Minibinder against a DUF1893 domain protein from Bacteroidales: trial notes

The target is a DUF1893 domain-containing protein from Bacteroidales, and the sequence shown may be only one domain of it.

Target sequence: MEHLIKQLREGGYSCVIRQGGVIRTFTERGVNDLYRLLSEEPEFLRNAEVADKVIGKAAAAIMAIGGVKKVHTGVISESAYDLLVRSGIEISFDKKVAYIINRTQTDRCPLEKLCADASTPQECIPLIDAFIKKQKKLLHV

The binder is a 64-residue minibinder made of helices.

Starting binder sequence: SLLESFEKMLEEVKNKKGYKLQFKILYRWYKQSKSEEEQEKYEEQLLELYKEFKKEKRKEKKKR

Predicted complex (target, then binder):
Amino acid sequence: MEHLIKQLREGGYSCVIRQGGVIRTFTERGVNDLYRLLSEEPEFLRNAEVADKVIGKAAAAIMAIGGVKKVHTGVISESAYDLLVRSGIEISFDKKVAYIINRTQTDRCPLEKLCADASTPQECIPLIDAFIKKQKKLLHV
Amino acid sequence: SLLESFEKMLEEVKNKKGYKLQFKILYRWYKQSKSEEEQEKYEEQLLELYKEFKKEKRKEKKKR
Repeated sequence: MEHLIKQLREGGYSCVIRQGGVIRTFTERGVNDLYRLLSEEPEFLRNAEVADKVIGKAAAAIMAIGGVKKVHTGVISESAYDLLVRSGIEISFDKKVAYIINRTQTDRCPLEKLCADASTPQECIPLIDAFIKKQKKLLHV
Repeated sequence: SLLESFEKMLEEVKNKKGYKLQFKILYRWYKQSKSEEEQEKYEEQLLELYKEFKKEKRKEKKKR
């Protein structure tokens, strides 16, 4: 885990994932990469170790469904922490906050608001899927 | 057989995207497992997921 955290900090990545000795790095914020992995390459998440900068409930739900083993993050929301703990995932963090805040610090992150009422990781999935599909349509126009 | 039972469970959960996705992933890993310990782990997880799905379904019925 310490090696992944070092890569995360020094490489300027948003997320670093190790699975079976293979390390992949990601720079995009949000859950697009995680959801793509869950949907298209779930084997890469299986028993993986994840170092991330900021984890909200949506990301935690994807990691739980994907069978992630161990997670470290700079910042985690309370609901994301609770979800990972209930899923039996080893979790460490630098700071826990009530909510993940958007980039302009004016409101909660859209994904944090989207998943706020979901009781289970499984309930988050259709919400995340619809959100990503809506974003793709807007960008394609 | 146990495999046939899991296939039937998958049909029941297919209308709930999150449960369908997780069930398909766990079922794939179950079929790929090479050790008895790993197979038992995923069997337990599949059954637990199905129980959770059924519990959620009963809660929805009671509200309406």

All structures, contacts and changes in binding described here are a computational model's predictions; none has been observed in an experiment.

The site on the target is built mostly from helices. One part holds Leu38, Pro42, Glu43 and Leu45, with Arg46 and Asn47 in the loop that follows. Ile65 and Gly66 lie beside it. Another part runs from Ser119 and Thr120 in a loop to Gln122, Glu123, Ile125, Pro126, Asp129 and Lys133 in a helix. The surface is therefore mixed: greasy patches sit next to charges of both signs. The binder meets it with helix 2, which includes residues 17 to 32, and with helix 3, which includes residues 38 to 59. In the starting model, the binder's Lys17 pairs with the target's Asp129, Ile25 sits against Leu38 and Pro42, and Trp29 lies over Arg46 and Gly66 with a hydrogen bond to Glu43. Each trial below changes the best sequence so far, called the parent sequence.

Trial 1 makes two swaps in binder helix 2, glycine 18 to threonine and isoleucine 25 to valine. Predicted affinity falls, and the parent sequence stays. In the parent, Ile25 rests on the target's Leu38 and Pro42, while Gly18 only grazes Gln122, Ile125 and Pro126. The variant's placement is too uncertain for its contacts to be read. Valine is smaller than isoleucine and may fill the greasy patch less well, but threonine 18 could equally be responsible.

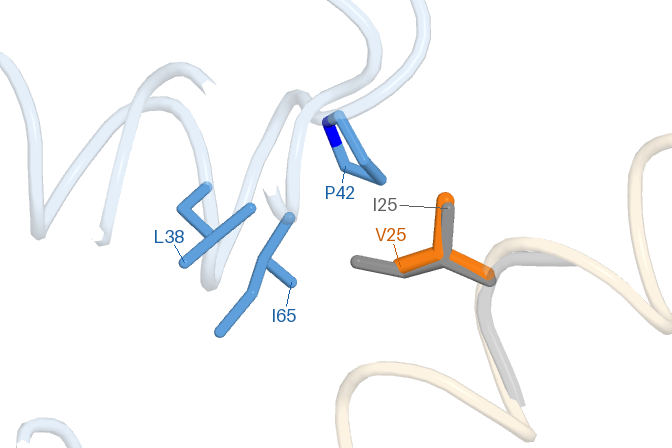
Isoleucine 25 to valine near the target's Leu38, Pro42 and Ile65, variant laid onto the earlier pose; old side chain gray, new one orange, target residues blue. Throughout, dashed lines are the polar contacts of just the one model drawn; the description keeps to bonds found in a majority of the models.

Trial 2 combines arginine 28 to leucine and glutamine 32 to tyrosine in helix 2 with glutamate 56 to aspartate in helix 3. The modelled interaction stays about as strong as before, so the parent is kept. Leu28 gives up a light touch on the target's Pro42 and Glu43, and Tyr32 loses the hydrogen bond that Gln32 made to Arg46. Asp56 keeps its negative charge near Glu123, also negative. The contacts lost here seem to matter little, at least in this combination.

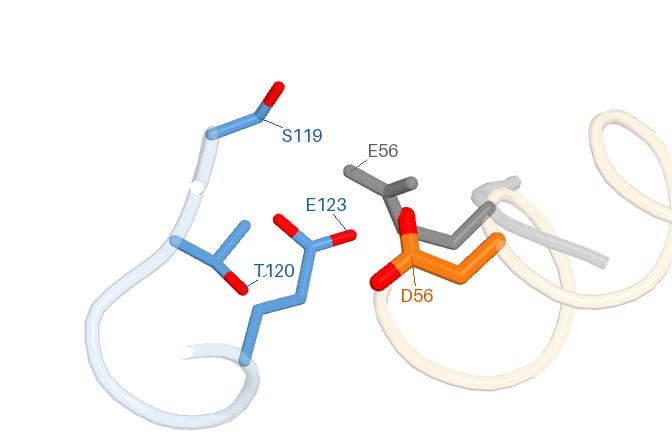
Glutamate 56 to aspartate, with the target's Ser119, Thr120 and Glu123.

Trial 3 pairs tryptophan 29 to tyrosine, in helix 2, with glutamate 56 to tyrosine, in helix 3. The modelled interaction gets much stronger, and both swaps carry forward. Trp29 had bonded to the target's Glu43; the Tyr29 side chain instead hydrogen-bonds to the backbone of Pro42 and Gly66, while still lying on Arg46 and Gly66. Tyr56 makes no lasting contact, though it removes a negative charge from beside Glu123. Either swap could contribute to the gain.

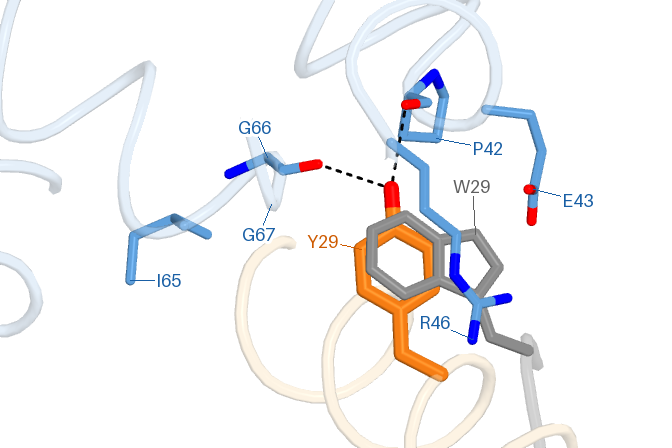
Tryptophan 29 to tyrosine, among the target's Pro42, Glu43, Arg46, Ile65, Gly66 and Gly67.

Trial 4 takes tyrosine 29 to phenylalanine, along with lysine 41 to arginine and glutamate 48 to aspartate in helix 3. It is expected to reduce affinity, and the parent remains. Phe29 still covers the target's Pro42, Glu43, Arg46 and Gly66, but its side chain has no hydroxyl and loses the bonds to the backbone of Pro42 and Gly66. Arg41 gains contacts at Gly67 and Val68, whereas Asp48 no longer reaches Thr120. The missing hydroxyl is a likely cause, not a proven one.

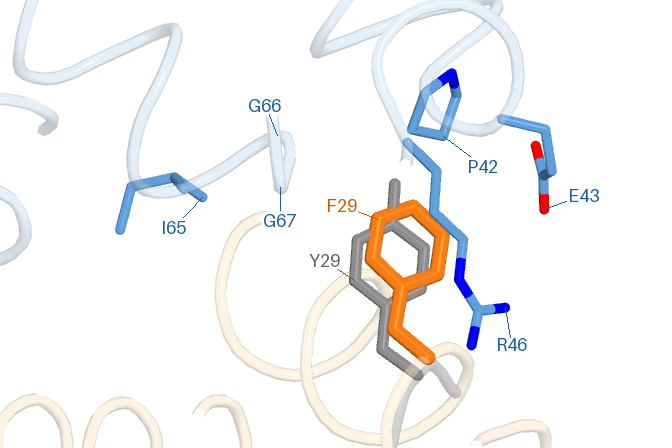
Tyrosine 29 to phenylalanine, among the target's Pro42, Glu43, Arg46, Ile65, Gly66 and Gly67.

Trial 5 tests lysine 17 to alanine and leucine 26 to methionine in helix 2, plus serine 33 to alanine in the following loop. Predicted affinity decreases, leaving the parent in place. Ala17 still touches the target's Pro126 but loses the backbone hydrogen bond to Asp129, and it has no positive charge to offer that acidic residue. Met26 settles more firmly on Ile65 and Gln122, and Ala33 grazes Arg46 much as serine did. The loss at position 17 is the most visible one, though the trial does not isolate it.

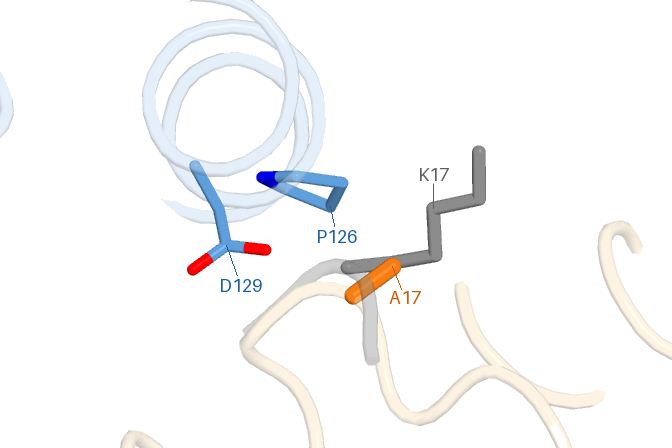
Lysine 17 to alanine, with the target's Pro126 and Asp129.

Trial 6 involves two helix 2 residues: tyrosine 29 to tryptophan and glutamine 32 to asparagine. Predicted affinity falls steeply; the parent is unchanged. Trp29 returns to bonding with the target's Glu43 and loses the side-chain bonds to the backbone of Pro42 and Gly66. Asn32, with a shorter side chain, no longer holds Arg46. Because the loss of that Arg46 bond made little difference in trial 2, suspicion leans toward position 29.

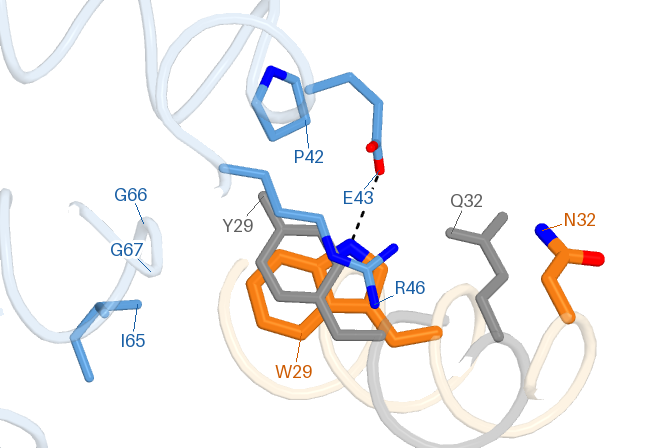
Tyrosine 29 to tryptophan and glutamine 32 to asparagine, among the target's Pro42, Glu43, Arg46, Ile65, Gly66 and Gly67.

Trial 7 brings together tyrosine 29 to glutamine, glutamate 38 to lysine and glutamate 48 to glutamine, the last two in helix 3. A large drop in affinity is predicted, and the parent stands. The model gives no dependable placement, so new contacts cannot be described. Gln29 is polar but lacks the aromatic ring that covers Arg46 and Gly66, and Lys38 puts a positive charge near the positive Arg46. Either could hurt.

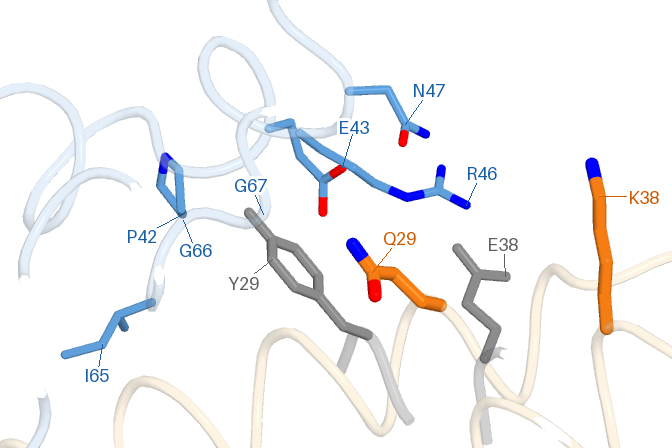
Tyrosine 29 to glutamine and glutamate 38 to lysine, near the target's Pro42, Glu43, Arg46, Asn47, Ile65, Gly66 and Gly67.

Trial 8 changes glutamine 22 to isoleucine and arginine 28 to tyrosine in helix 2, and leucine 49 to isoleucine in helix 3. The modelled interaction becomes far weaker, so none of these is kept. In the parent, the Gln22 side chain bonds to the backbone of the target's Gln122, Arg28 forms a salt bridge with Glu43, and Leu49 rests on Gln122. The variant's pose is unreliable. Isoleucine 22 cannot hydrogen-bond through its side chain, which may be part of the problem.

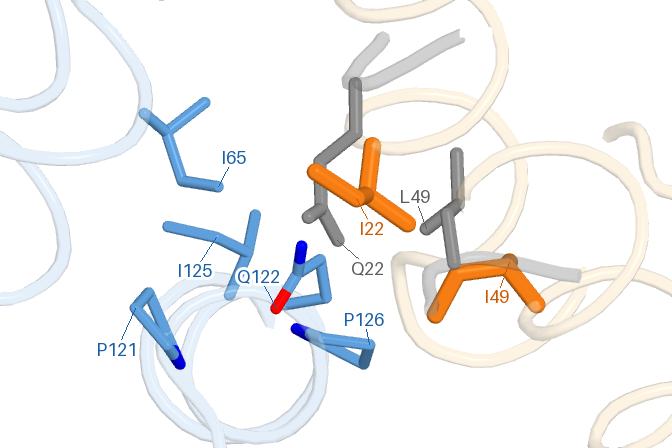
Glutamine 22 to isoleucine and leucine 49 to isoleucine, near the target's Ile65, Pro121, Gln122, Ile125 and Pro126.

Trial 9 again has glutamine 22 to isoleucine, now with glutamate 48 to tyrosine and glutamate 52 to threonine in helix 3. Predicted affinity drops sharply once more, and the parent is retained. This time the contacts are readable: Ile22 covers the target's Ile65, Gln122, Ile125 and Pro126, yet the hydrogen bond to Gln122 is gone. Tyr48 loses Thr120, and Thr52 keeps only Glu123. Greasy contact at position 22 apparently does not make up for lost polarity, although the helix 3 swaps may add to the damage.

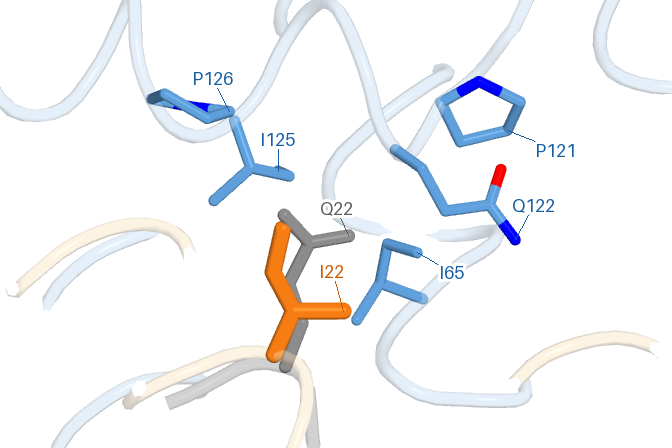
Glutamine 22 to isoleucine, near the target's Ile65, Pro121, Gln122, Ile125 and Pro126.

Trial 10 joins leucine 21 to glutamine, in helix 2, with leucine 49 to isoleucine, in helix 3. It is expected to reduce affinity greatly, and the parent holds. Leu21 had been lying against the target's Tyr35, Leu38 and Ser39, and Leu49 against Gln122. No trustworthy pose emerges for the pair. A polar glutamine probably suits the surface around Leu38 less well than leucine.

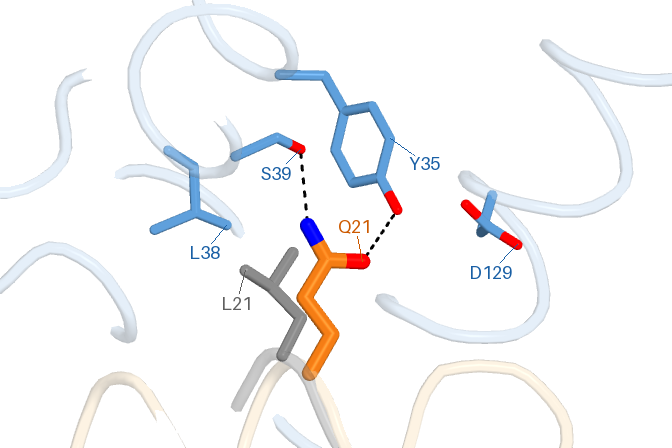
Leucine 21 to glutamine, near the target's Tyr35, Leu38, Ser39 and Asp129.

Trial 11 sets lysine 17 to proline beside glutamate 48 to asparagine. The predicted interaction weakens, and the parent is not replaced. Pro17 only skims the target's Asp129 and Lys133, having lost both the backbone bond to Asp129 and the contact with Pro126. Asn48 lets go of Thr120 and Gln122. Proline, like alanine before it, carries no charge to match Asp129, a plausible reason for the fall.

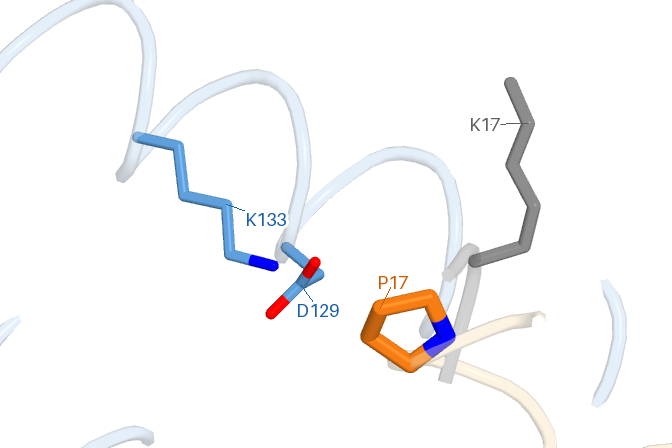
Lysine 17 to proline, with the target's Asp129 and Lys133, old binder laid onto the new pose.

Trial 12 has glycine 18 to serine in helix 2 and glutamine 45 to asparagine in helix 3. Predicted affinity is essentially unchanged, so the parent carries on. Ser18 sits more firmly on the target's Ile125, Pro126 and Asp129, while Lys17 loses Pro126. Asn45 keeps the backbone hydrogen bond to Gln122, which does not depend on the side chain. The gain and loss may roughly cancel.

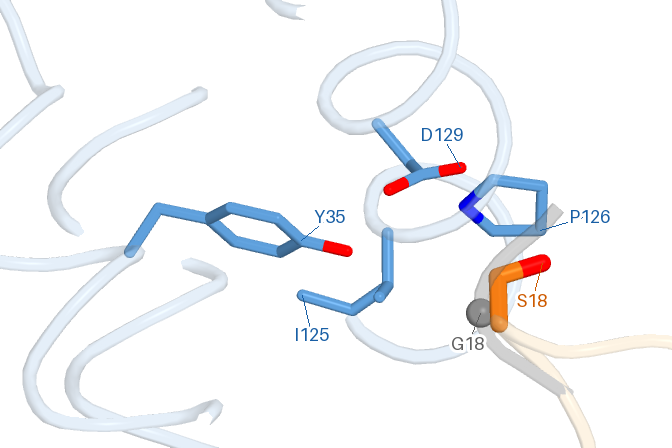
Glycine 18 to serine, near the target's Tyr35, Ile125, Pro126 and Asp129.

Trial 13 includes asparagine 15 to phenylalanine in a loop, arginine 28 to asparagine in helix 2 and leucine 49 to isoleucine in helix 3. The model expects no real change in affinity, and the parent stays put. Asn28 loses the salt bridge to the target's Glu43, and Phe15 finds no steady partner. Ile49 still rests on Gln122, as leucine did; the two side chains are similar in size and greasiness.

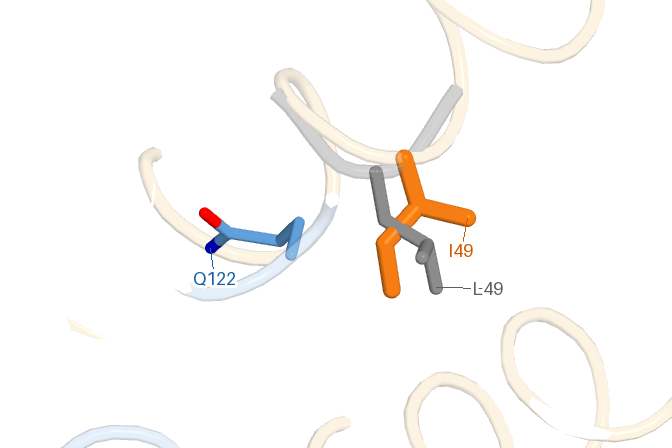
Leucine 49 to isoleucine, with the target's Gln122.

Trial 14 trims leucine 21 to valine and turns glutamine 32 to glutamate, both in helix 2. Affinity is predicted to hold level, and the parent is kept. Val21 retains the target's Leu38 but gives up Tyr35 and Ser39. Glu32 replaces a hydrogen bond to Arg46 with a salt bridge, opposite charges meeting, while Tyr29 loses its backbone bond to the same residue.

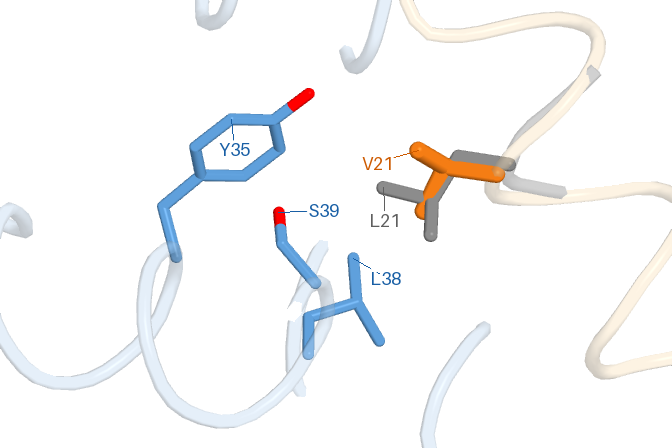
Leucine 21 to valine, with the target's Tyr35, Leu38 and Ser39.

Trial 15 puts histidine at two helix 2 positions, tyrosine 19 to histidine and glutamine 22 to histidine, and adds leucine 47 to lysine in helix 3. Predicted affinity rises, and all three swaps join the parent sequence. The binder shifts on the target. His19 now sits on Gln122 instead of Pro126, and His22 keeps Ile65 and a hydrogen bond to Gln122. Lys17 gains a salt bridge with Asp129. Lys47 touches nothing on the target, as leucine did. Opposite charges at Lys17 and Asp129 may help, but credit cannot be divided among the swaps.

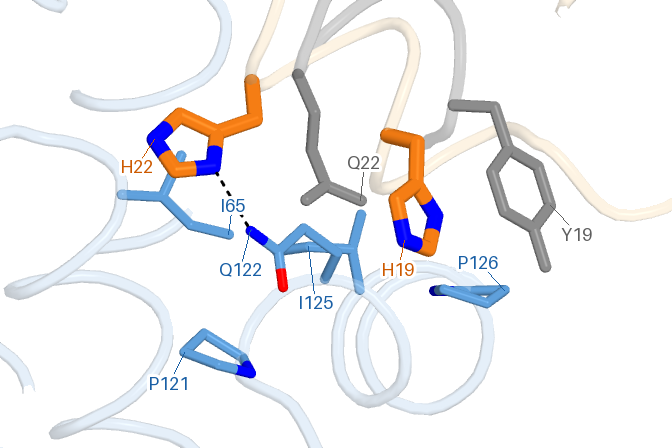
Glutamine 22 to histidine and tyrosine 19 to histidine, near the target's Ile65, Pro121, Gln122, Ile125 and Pro126.

Trial 16 alters histidine 22 to lysine, tyrosine 29 to phenylalanine and glutamate 52 to methionine. The modelled interaction gets much weaker, so the parent remains. Lys22 still reaches the target's Ile65 and Gln122, hydrogen bond included. Phe29 again loses the bonds to the backbone of Pro42 and Gly66, and Met52 slips off Thr120. As in trial 4, the absent hydroxyl is a reasonable suspect, with the other swaps not excluded.

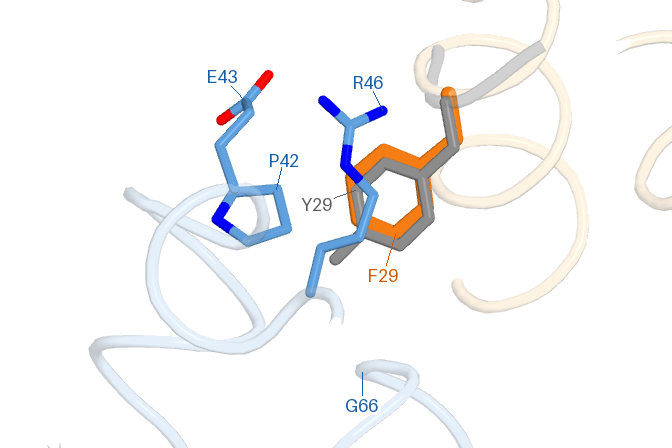
Tyrosine 29 to phenylalanine, with the target's Pro42, Glu43, Arg46 and Gly66.

Trial 17 changes serine 5 to valine, in helix 1, and glutamine 45 to lysine, in helix 3. Predicted affinity barely moves, and the parent goes on as before. Neither residue has a steady contact with the target before or after, which fits the flat result.

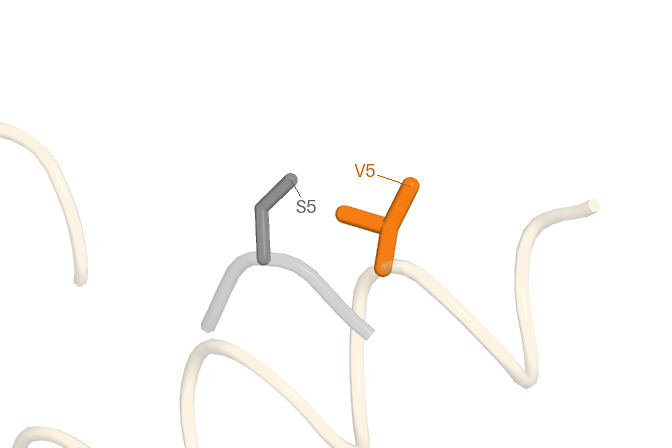
Serine 5 to valine, old binder laid onto the new pose; no target residue is close enough to be drawn.

Trial 18 converts glutamate 38 to proline and tyrosine 56 to alanine, both in helix 3. Predicted affinity decreases by a wide margin, and the parent is preserved. Glu38 had formed a salt bridge with the target's Arg46, and Tyr56 had rested on Glu123. The new pose is not dependable, but proline has no charge to pair with Arg46 and alanine is much smaller than tyrosine. Which loss weighs more is unknown.

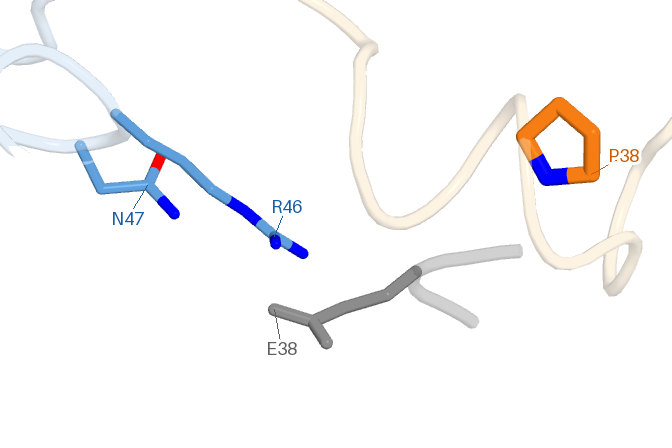
Glutamate 38 to proline, with the target's Arg46 and Asn47, variant laid onto the earlier pose.

Trial 19 introduces serine twice, lysine 16 to serine in a loop and glutamine 32 to serine in helix 2. The pair is expected to enhance affinity, and both swaps enter the parent sequence. Ser32 keeps the hydrogen bond to the target's Arg46 but drops Glu43, while Ser16, like Lys16, touches nothing. Lys17 also comes to rest on Ile125. These contacts do not clearly explain the gain.

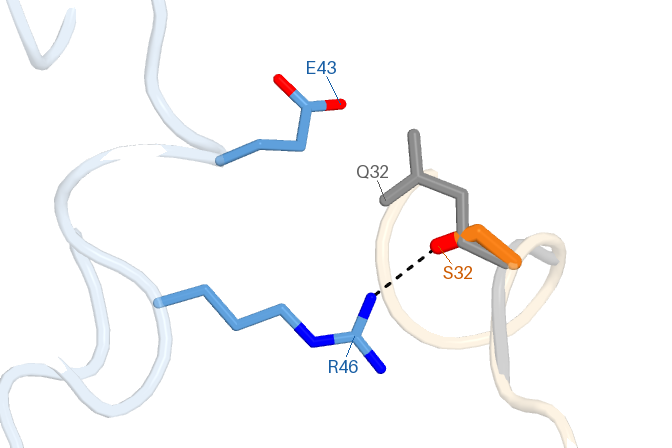
Glutamine 32 to serine, with the target's Glu43 and Arg46.

The sequence from trial 19 is the overall best, with a predicted affinity far above that of the starting design.

Final binder sequence: SLLESFEKMLEEVKNSKGHKLHFKILYRYYKSSKSEEEQEKYEEQLKELYKEFKKYKRKEKKKR

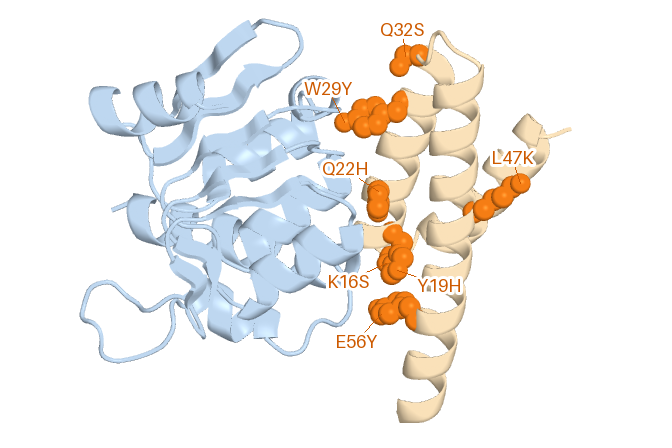
The whole final complex, target pale blue and binder pale orange, with side chains that differ from the start as orange spheres.

What does this target want from a binder? The predictions most consistently favor tyrosine at position 29: an aromatic ring over Arg46 and Gly66, with a side chain that can hydrogen-bond to the backbone of Pro42 and Gly66. Tryptophan, phenylalanine and glutamine all appear there in weaker variants, though never alone. Position 22 favors a polar side chain that bonds to Gln122. Histidine arrives with a gain, isoleucine appears in two large losses, and lysine fares badly beside phenylalanine 29.

Near Asp129, lysine 17 looks worth keeping, since alanine and proline both come with losses. Near Arg46, an acidic residue at position 38 is favored over lysine or proline, again with other swaps present. Position 21 wants a greasy side chain against Leu38: valine is tolerated, but glutamine is linked to a large loss. Isoleucine 25 fills a similar role, and position 49 may accept leucine or isoleucine. Tyrosine 56 looks preferable to alanine, with the same caution about combined swaps.

Other positions are more forgiving. Arginine 28 can lose its salt bridge to Glu43 without a clear penalty, and position 32 tolerates several side chains, with serine part of the last gain. The main things to avoid are losing the tyrosine hydroxyl at position 29, placing a purely greasy residue at position 22, and putting positive charge at position 38 beside Arg46.